A histidine on one of the target's helices sits among framework and CDR3 side chains of the starting binder, a 122-residue nanobody. The target is ribonucleoside-diphosphate reductase from Enterovirga sp. DB1703, or possibly one domain of it. Nothing here is measured: the structures are predicted, and each effect comes from comparing one modelled interface with another.

Target sequence: MTRSRLPQRRICERFDMTRGNIGYAVTVGFDGSSPREIFVSTHRNTGEMTALARDAAILASLALQYGCPLHVMQAALTRESDGTAAGLAGAVIDQIIERGIAA

Starting nanobody: QVQLQESGGGLVQPGGSLRLSCSASGSSIKDMSLGWYRQALGKQRELVANIWPGGGTRYIDSVKGRFTISRDNAKNMVYLQMNSLKPEDTAVYFCNAIRVSEDGSYPPEDYWGQGTQVTVSS

Backbone model:
């Protein structure tokens, strides 16, 4: 399986979200209509939480680049019993999909 | 292998209701995440609703309060009840089913139906 890398110039979509009183800026990078990368940054440096958010975004980006669709990632990630995402990665992916940015 | 077949689409006036059904065959859906997606002419496919094995649901904002996703594991069926339909709901509706290995012993399975047309017009 071959990694699909982004071109030098690309289209991005951006939004802000809040989780646990922490603000995050989410950027989705595209190759044509296909999402290929996700960046997550926080407005405040919280050390371990910043690293966890960054690692989640890096792994999601690698998964996209190796061909894992967003909706499969959404299904695989941890859920609370009411269907709410249990972690940041799932919450970010929920927002990307529910905002209609990608599916 | 799971095969999905949607039914229940059609032409309806604004304000009307439809109930979409998705029949699964090949294996049980009880451990699968299920969803309805739609694709309007000239647009990308978009999520409408999800339902997880534990019964939790999520909806996009434009359908909250109007649409209800449900599942019947015993009959291997998933449903979308669509009330208060608007012209903006006009699209082909697709059933989706995903199985994820609990222990990572096999790759995720991702299945799609062929779609059913819903048209909302006066």
């Amino acid at each position: 399986m071959t990694r699909s890398r982004l071109p030098q110039r690309r289209i991005c979509e951006r939004f802000d979200m809040t989780r646990g009183n922490i603000g995050y800026a989410v950027t989705v990078g595209f190759d044509g209509s296909s999402p290929r990368e996700i960046f997550v940054s926080t407005h405040r440096n919280t050390g371990e939480m910043t690293a966890l958010a960054r690692d989640a975004a890096i792994l999601a980006s690698l998964a996209l680049q190796y061909g894992c669709p967003l909706h499969v990632m959404q299904a695989a990630l941890t859920r609370e019993s009411d269907g709410t995402a249990a972690g940041l990665a799932g919450a970010v992916i929920d927002q990307i999909i529910e905002r209609g940015i990608a599916a | 292998q799971v095969q999905l077949q949607e039914s229940g689409g059609g032409l309806v006036q604004p304000g009307g209701s439809l109930r979409l059904s998705c029949s699964a065959s090949g294996s049980s859906i009880k451990d699968m995440s299920l969803g309805w997606y739609r694709q309007a002419l000239g647009k990308q496919r978009e999520l409408v609703a999800n339902i997880w094995p534990g019964g939790g649901t999520r909806y996009i904002d434009s359908v909250k309060g109007r649409f209800t996703i449900s599942r019947d594991n015993a009959k291997n069926m998933v449903y979308l009840q669509m009330n208060s339909l608007k012209p903006e709901d006009t699209a082909v509706y697709f059933c989706n089913a995903i199985r994820v290995s609990e222990d990572g012993s096999y790759p995720p399975e991702d299945y799609w139906g062929q779609g059913t047309q819903v048209t909302v017009s006066s």

Numbering runs sequentially along each chain and follows no antibody scheme. The histidine is target H71, which touches binder Y37, I98 and W112 and hydrogen-bonds to binder D110. CDR3 also covers the target's V72, A75 and A76, while binder W52 lies against target Q74 and R79. On another target helix, D94 and E98 form salt bridges with binder R58, and I97 and E98 meet binder L47 and I60. Every replacement is made in the nanobody, starting from the best design so far, called the parent sequence.

G54->K replaces a CDR2 glycine that just brushes target S81. With this replacement, the binder is predicted to hold the target about as firmly, and the parent sequence stands. The lysine finds no lasting partner and probably faces solvent.

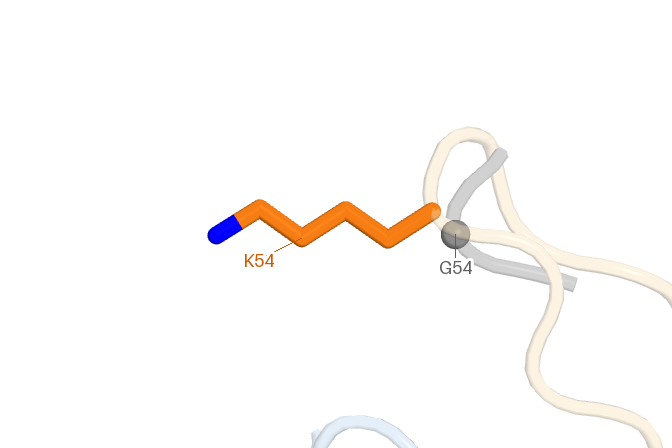
G54->K has no target residue near enough to draw; in the close-ups, old side chains are gray, new ones orange and target residues blue. Only one of the repeated predictions is pictured each time, with dashes for its possible hydrogen bonds; only those that persist from model to model count as bonds in the text.

I98->Y changes a CDR3 isoleucine that rests against target H71, V72 and A75. Predicted affinity for this variant goes down sharply, and it is dropped. The binder can no longer be placed with confidence. A tyrosine ring is probably too large for a position so close to the helix.

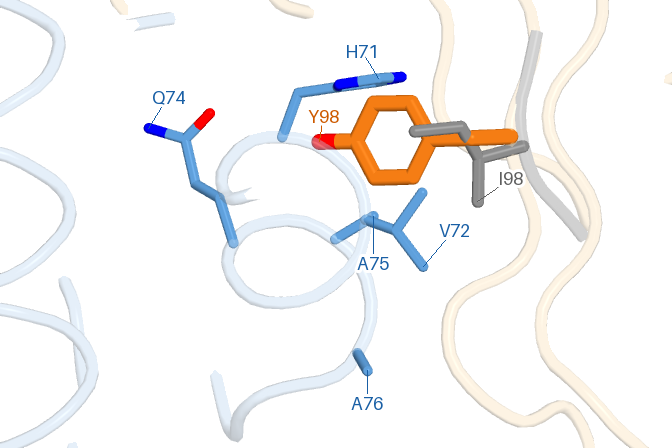
I98->Y is laid onto the parent's pose beside target H71, V72, Q74, A75 and A76.

I98->V shortens the same isoleucine, with its contacts to target H71, V72 and A75, by one carbon. For this binder, the replacement is predicted to help binding, and it enters the parent sequence. Valine keeps target V72 and A75 but gives up H71. Taken with the tyrosine result, this suggests a tight space where a smaller branched side chain fits more comfortably.

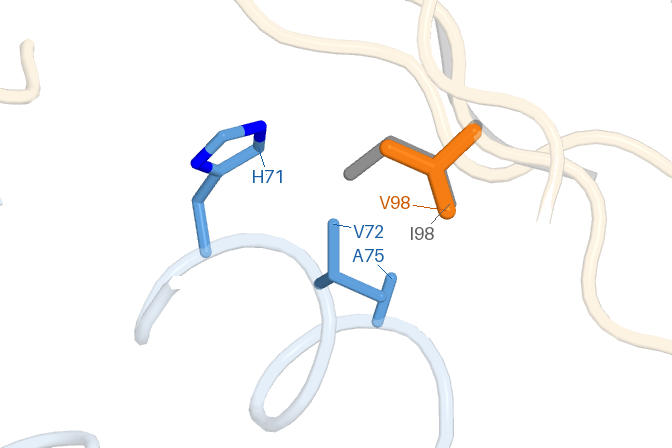
I98->V is shown with target H71, V72 and A75.

W52->E, T57->K and Y59->N come together in CDR2. The tryptophan lies against target Q74 and R79 and hydrogen-bonds to the backbone of A75, the threonine grazes target D82 and G83, and the tyrosine grazes target E98. In this binder, the set is predicted to reduce binding greatly and is discarded. No reliable pose emerges. Losing the ring is a plausible cause, though the three effects cannot be separated.

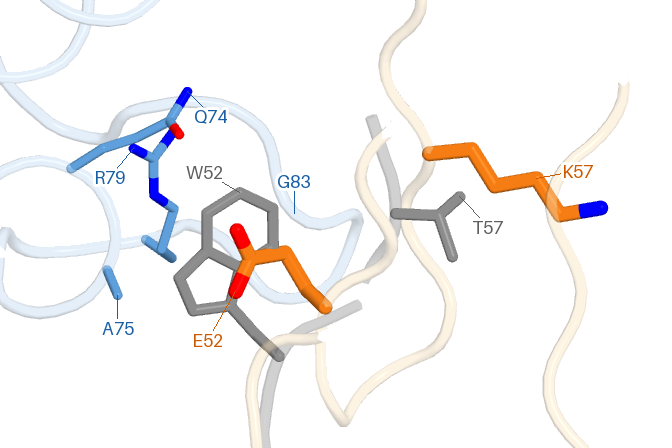
W52->E and T57->K are shown with target Q74, A75, R79 and G83.

W52->F puts a smaller ring where tryptophan meets target Q74, R79 and the A75 backbone. Engineered into the parent sequence, it tightens predicted binding and is carried forward. The hydrogen bond disappears, but phenylalanine retains Q74 and R79 and adds target G83, while binder V100 now reaches target A75. A well-seated aromatic face seems to matter more here than the hydrogen bond.

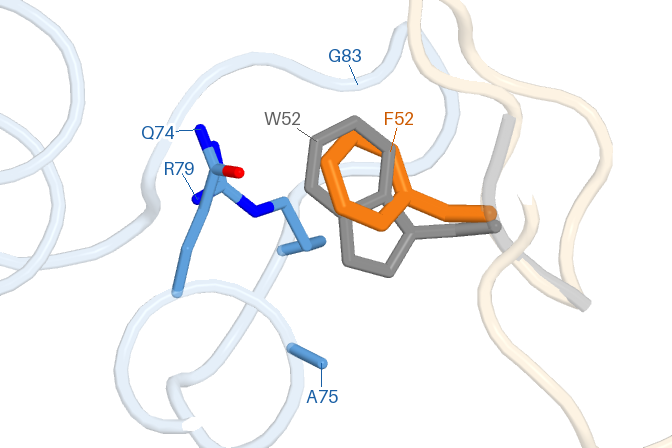
W52->F is shown with target Q74, A75, R79 and G83.

The next variant combines N50->Q, F52->W and R58->D. The asparagine lightly touches target Q74, and the phenylalanine covers target Q74, R79 and G83. The arginine lies against target G83 and D94 and pairs with D94 and E98, despite the like charge of target R79 nearby. Carrying all three, the binder is expected to be far weaker than the parent sequence, which stands. Its pose is uncertain. Aspartate at 58 would replace the salt bridges with repulsion, a likely contributor that is not tested alone.

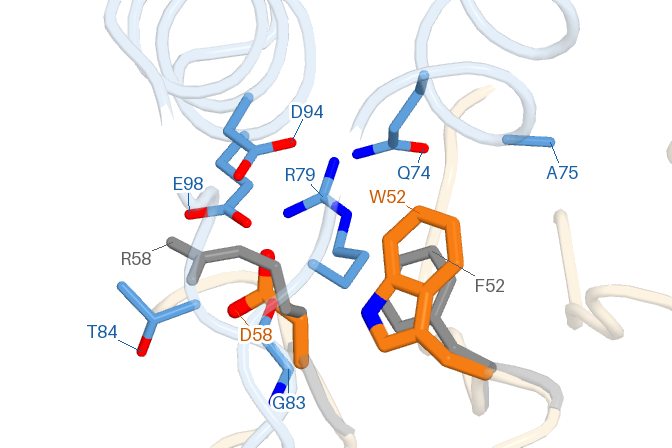
R58->D and F52->W are laid onto the parent's pose near target Q74, R79, G83, D94 and E98.

K30->S changes a CDR1 lysine that has no regular contact with the target. With serine, the modelled binder holds the target about as firmly, and the parent sequence is unchanged. The serine makes no contact either, consistent with a position outside the interface.

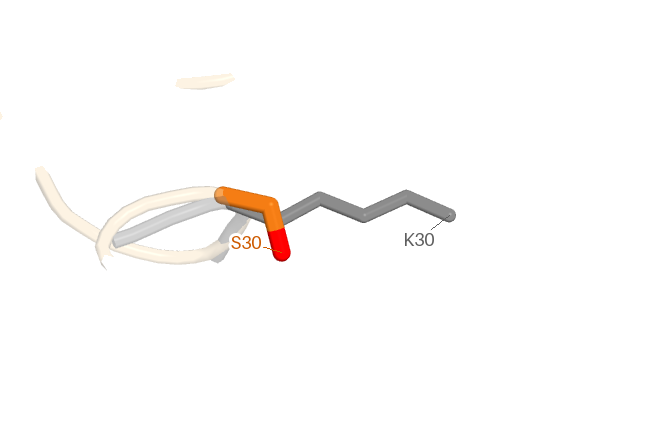
K30->S is shown with no target residue close enough to draw.

G55->M, R58->N and V100->P span two loops. The glycine has no stable partner, the arginine bridges to target D94 and E98, and the valine sits against target A75 and A76. Predicted affinity for this variant falls steeply, and it is set aside. No dependable pose is found. Asparagine cannot form the salt bridges, but proline could distort CDR3 and methionine could strain CDR2, so the cause remains open.

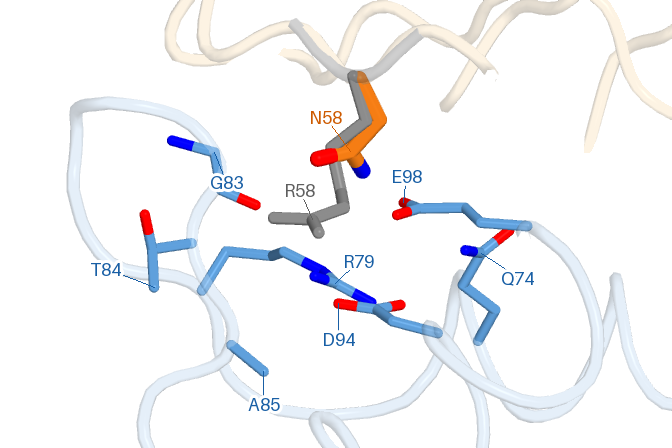
R58->N is laid onto the parent's pose near target R79, G83, D94 and E98.

V100->M lengthens the CDR3 side chain covering target A75 and A76. For this binder, methionine is predicted to hinder binding severely, so valine stays. The new residue keeps A76 but loses A75. Alanines offer a shallow surface, which a short branched side chain probably covers better than a long flexible one.

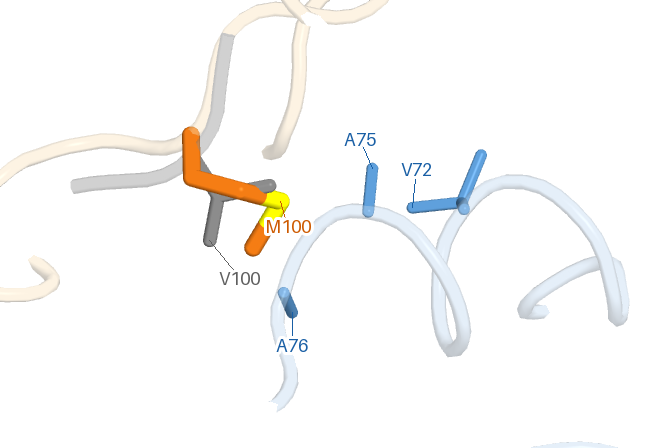
V100->M is shown with target V72, A75 and A76.

F52->E puts an acid in place of the ring that contacts target Q74, R79 and G83. In this binder, it reduces predicted binding greatly and is not kept. Glutamate forms a salt bridge with R79 but loses Q74 and G83. Binder R58 gains hydrogen bonds to target Q74 and the G83 backbone, and stops packing against target D94. These polar gains apparently cannot make up for the surface that an aromatic ring covers.

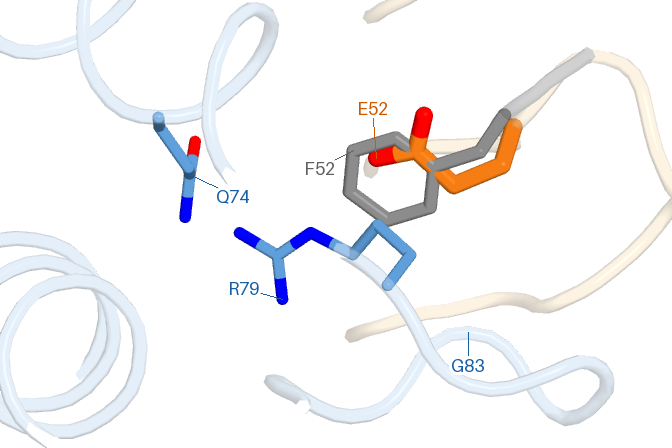
F52->E is shown with target Q74, R79 and G83.

S33->W, G56->N and T57->Q are made together. Binder S33, in CDR1, rests against target A75, while the glycine skims target S81, D82 and G83 and the threonine skims D82 and G83. Engineered into the parent sequence, the trio greatly loosens predicted binding and is rejected. The complex has no trustworthy pose. All three residues grow, so crowding is plausible, but this variant cannot say where.

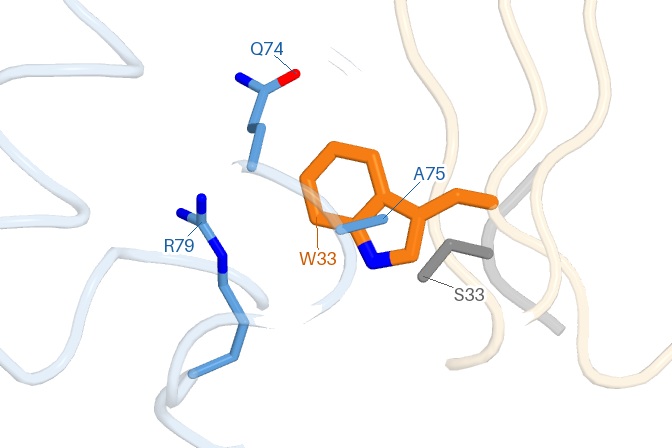
S33->W is shown with target Q74, A75 and R79.

V100->H brings a polar ring to the valine's place over target A75 and A76. Carrying it, the binder is predicted to be much weaker than the parent sequence, which is retained. The pose becomes unreliable. As with methionine, a larger side chain seems to fit the alanine patch poorly.

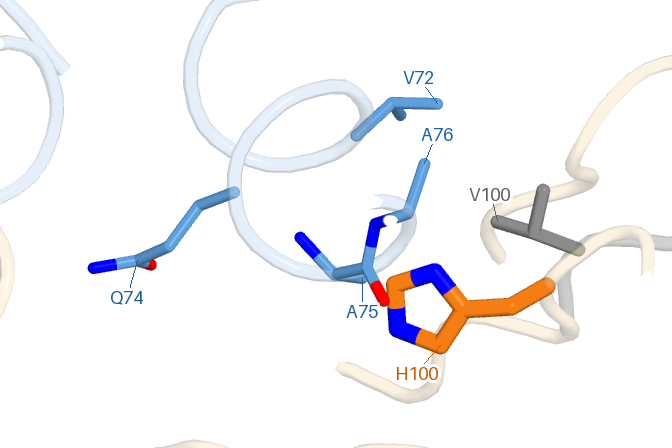
V100->H is laid onto the parent's pose beside target V72, Q74, A75 and A76.

E102->P alters a CDR3 glutamate with no persistent target contact. With proline, the binder is expected to hold the target about as firmly, leaving the parent sequence as it is. Proline also stays clear of the target, and the loop appears to tolerate its rigidity.

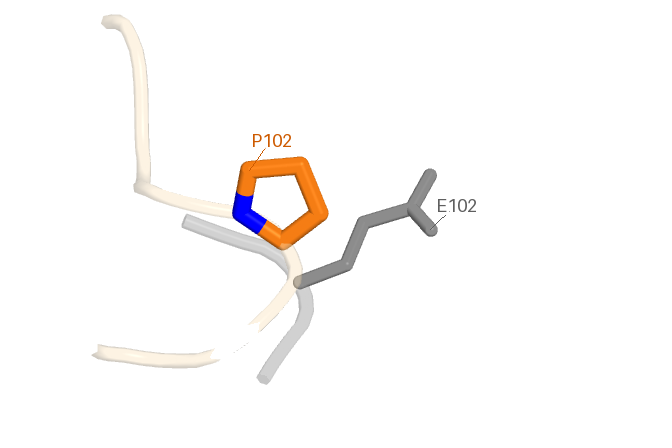
E102->P is shown with no target residue within drawing distance.

S33->Y, T57->R and N96->S change one residue in each CDR. The serine contacts target A75, the threonine brushes target D82 and G83, and the asparagine brushes target H71. Predicted affinity for this variant goes down, and it is dropped. Tyrosine still meets A75, arginine only grazes D82, and serine still grazes H71. Binder N50 gains a hydrogen bond to target Q74, while binder R58 loses its packing against target D94. That trade may be unfavorable, but it cannot be assigned to one replacement.

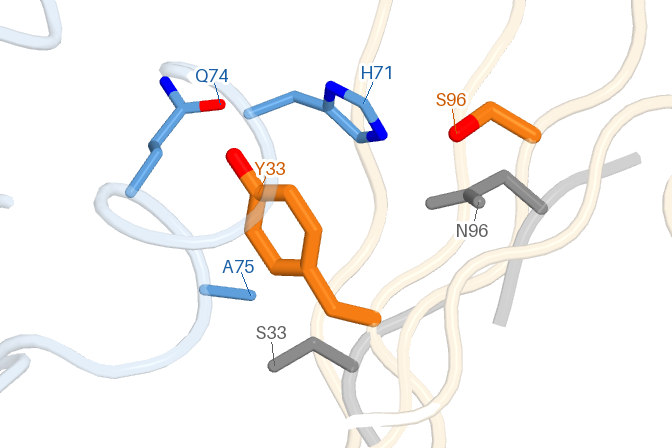
S33->Y and N96->S are shown with target H71, Q74 and A75.

P108->R replaces a CDR3 proline lying against target V72. For this binder, arginine is predicted to hinder binding badly and is not adopted. It still touches V72, but the pose shifts and binder V100 loses target A75. A flexible, charged side chain probably suits this nonpolar spot poorly.

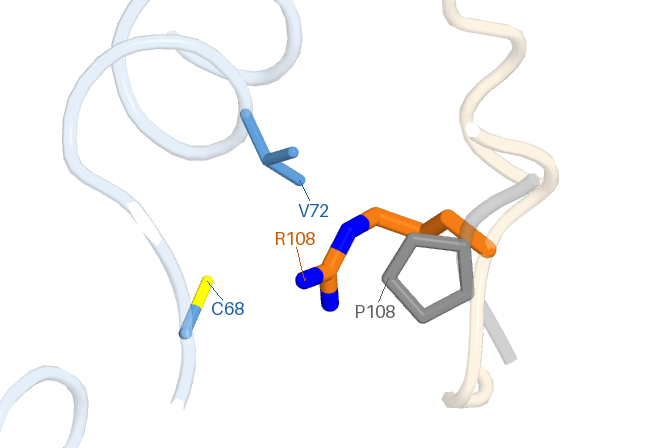
P108->R is shown with target C68 and V72.

D110->N neutralizes the CDR3 aspartate that hydrogen-bonds to target H71 and lies against H71 and V72. In this binder, it reduces predicted binding drastically, so aspartate remains. No convincing pose survives. Because the two side chains are almost the same size, the carboxylate itself seems important, probably as a stronger hydrogen-bond acceptor for the histidine.

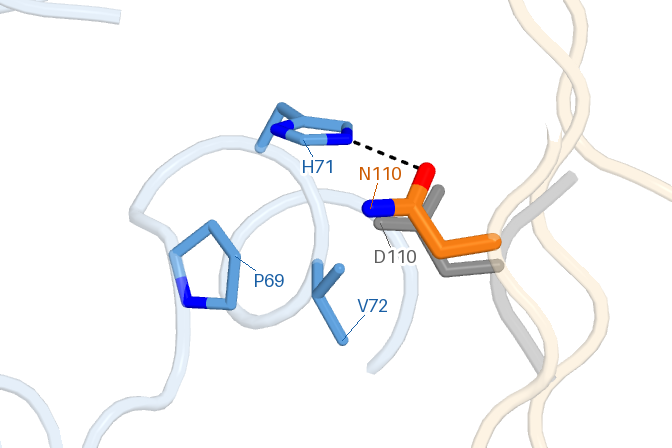
D110->N is shown with target P69, H71 and V72.

G56->N, now alone, changes the CDR2 glycine that skims target S81, D82 and G83. Engineered into the parent sequence, it greatly loosens predicted binding and is discarded. The binder's placement is again uncertain. The glycine's light contacts do not explain so large an effect, though a side chain might crowd the target loop or disturb the CDR2 turn. This replacement could by itself account for the earlier result with S33->W and T57->Q.

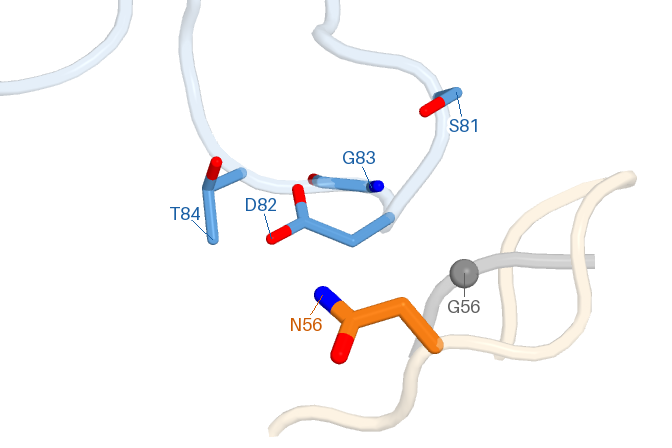
G56->N is shown with target S81, D82, G83 and T84.

K30->S and E102->P return, joined by P108->W. The lysine and glutamate have no lasting target contacts, and the proline at 108 touches target V72. Carrying these, the binder is predicted to be stronger, and it becomes the parent sequence. Positions 30 and 102 stay off the target, while tryptophan spreads across target C68, P69 and V72. Since the other two replacements were each neutral alone, tryptophan is the likely source of the gain. Unlike arginine, it offers a broad, largely nonpolar face to this patch.

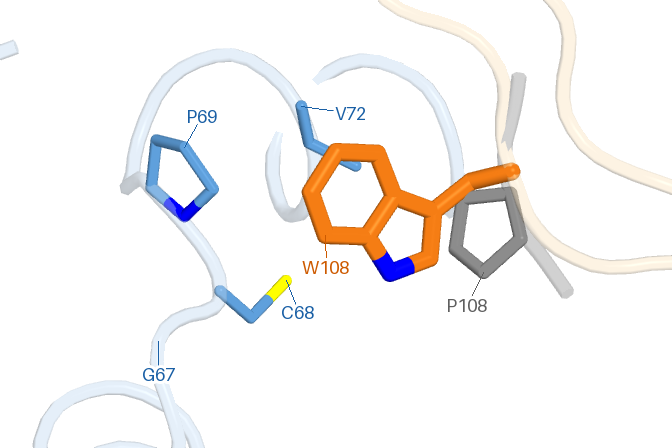
P108->W is shown with target G67, C68, P69 and V72.

G54->K is tried on this new parent sequence, where the glycine still brushes target S81. With lysine, the binder is predicted to hold the target about as firmly, and the replacement is left out. The lysine makes only glancing contact with S81, apparently too little to matter.

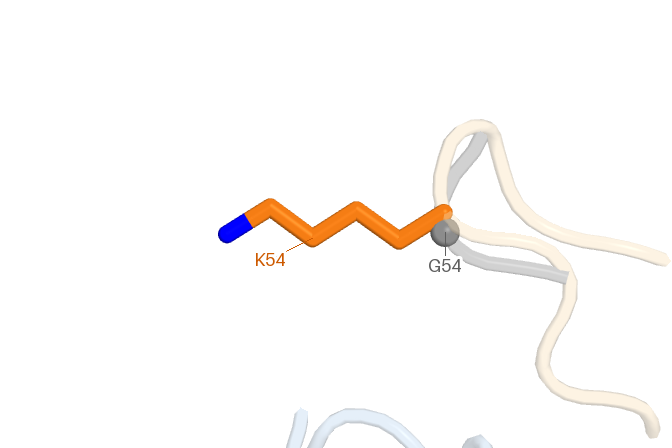
G54->K is shown with no target residue near enough to draw.

The best design overall carries K30->S, W52->F, I98->V, E102->P and P108->W. Its modelled interface is confident, and its predicted binding is far better than that of the starting nanobody.

Final nanobody: QVQLQESGGGLVQPGGSLRLSCSASGSSISDMSLGWYRQALGKQRELVANIFPGGGTRYIDSVKGRFTISRDNAKNMVYLQMNSLKPEDTAVYFCNAVRVSPDGSYPWEDYWGQGTQVTVSS

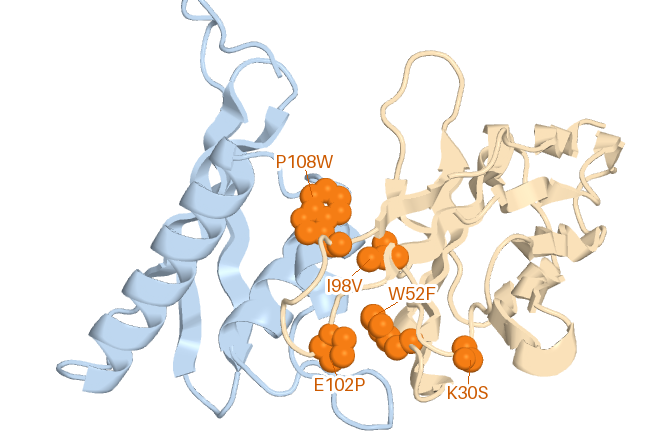
The whole final complex shows the target in pale blue and the binder in pale orange, with side chains that differ from the start as orange spheres.

The predictions favor a binder that fits closely along the target helix from H71 to A76. Target H71 is best served by aspartate at binder 110, with framework W112 alongside. Target V72, A75 and A76 favor compact valines at binder 98 and 100, while the adjoining C68 and P69 appear to reward tryptophan at 108. Target Q74, R79 and G83 favor an aromatic ring at binder 52, with phenylalanine ahead of tryptophan. Binder R58 is worth keeping opposite target D94 and E98, although it was only replaced in combinations. Binder L47 and I60 contact target I97 and E98 but remain untested.

The same predictions argue against bulkier residues at binder 98 and 100, glutamate at 52, arginine at 108, neutralizing D110, and exchanging G56 for asparagine. Binder positions 30, 54 and 102 tolerate the replacements tried, with no predicted gain on their own.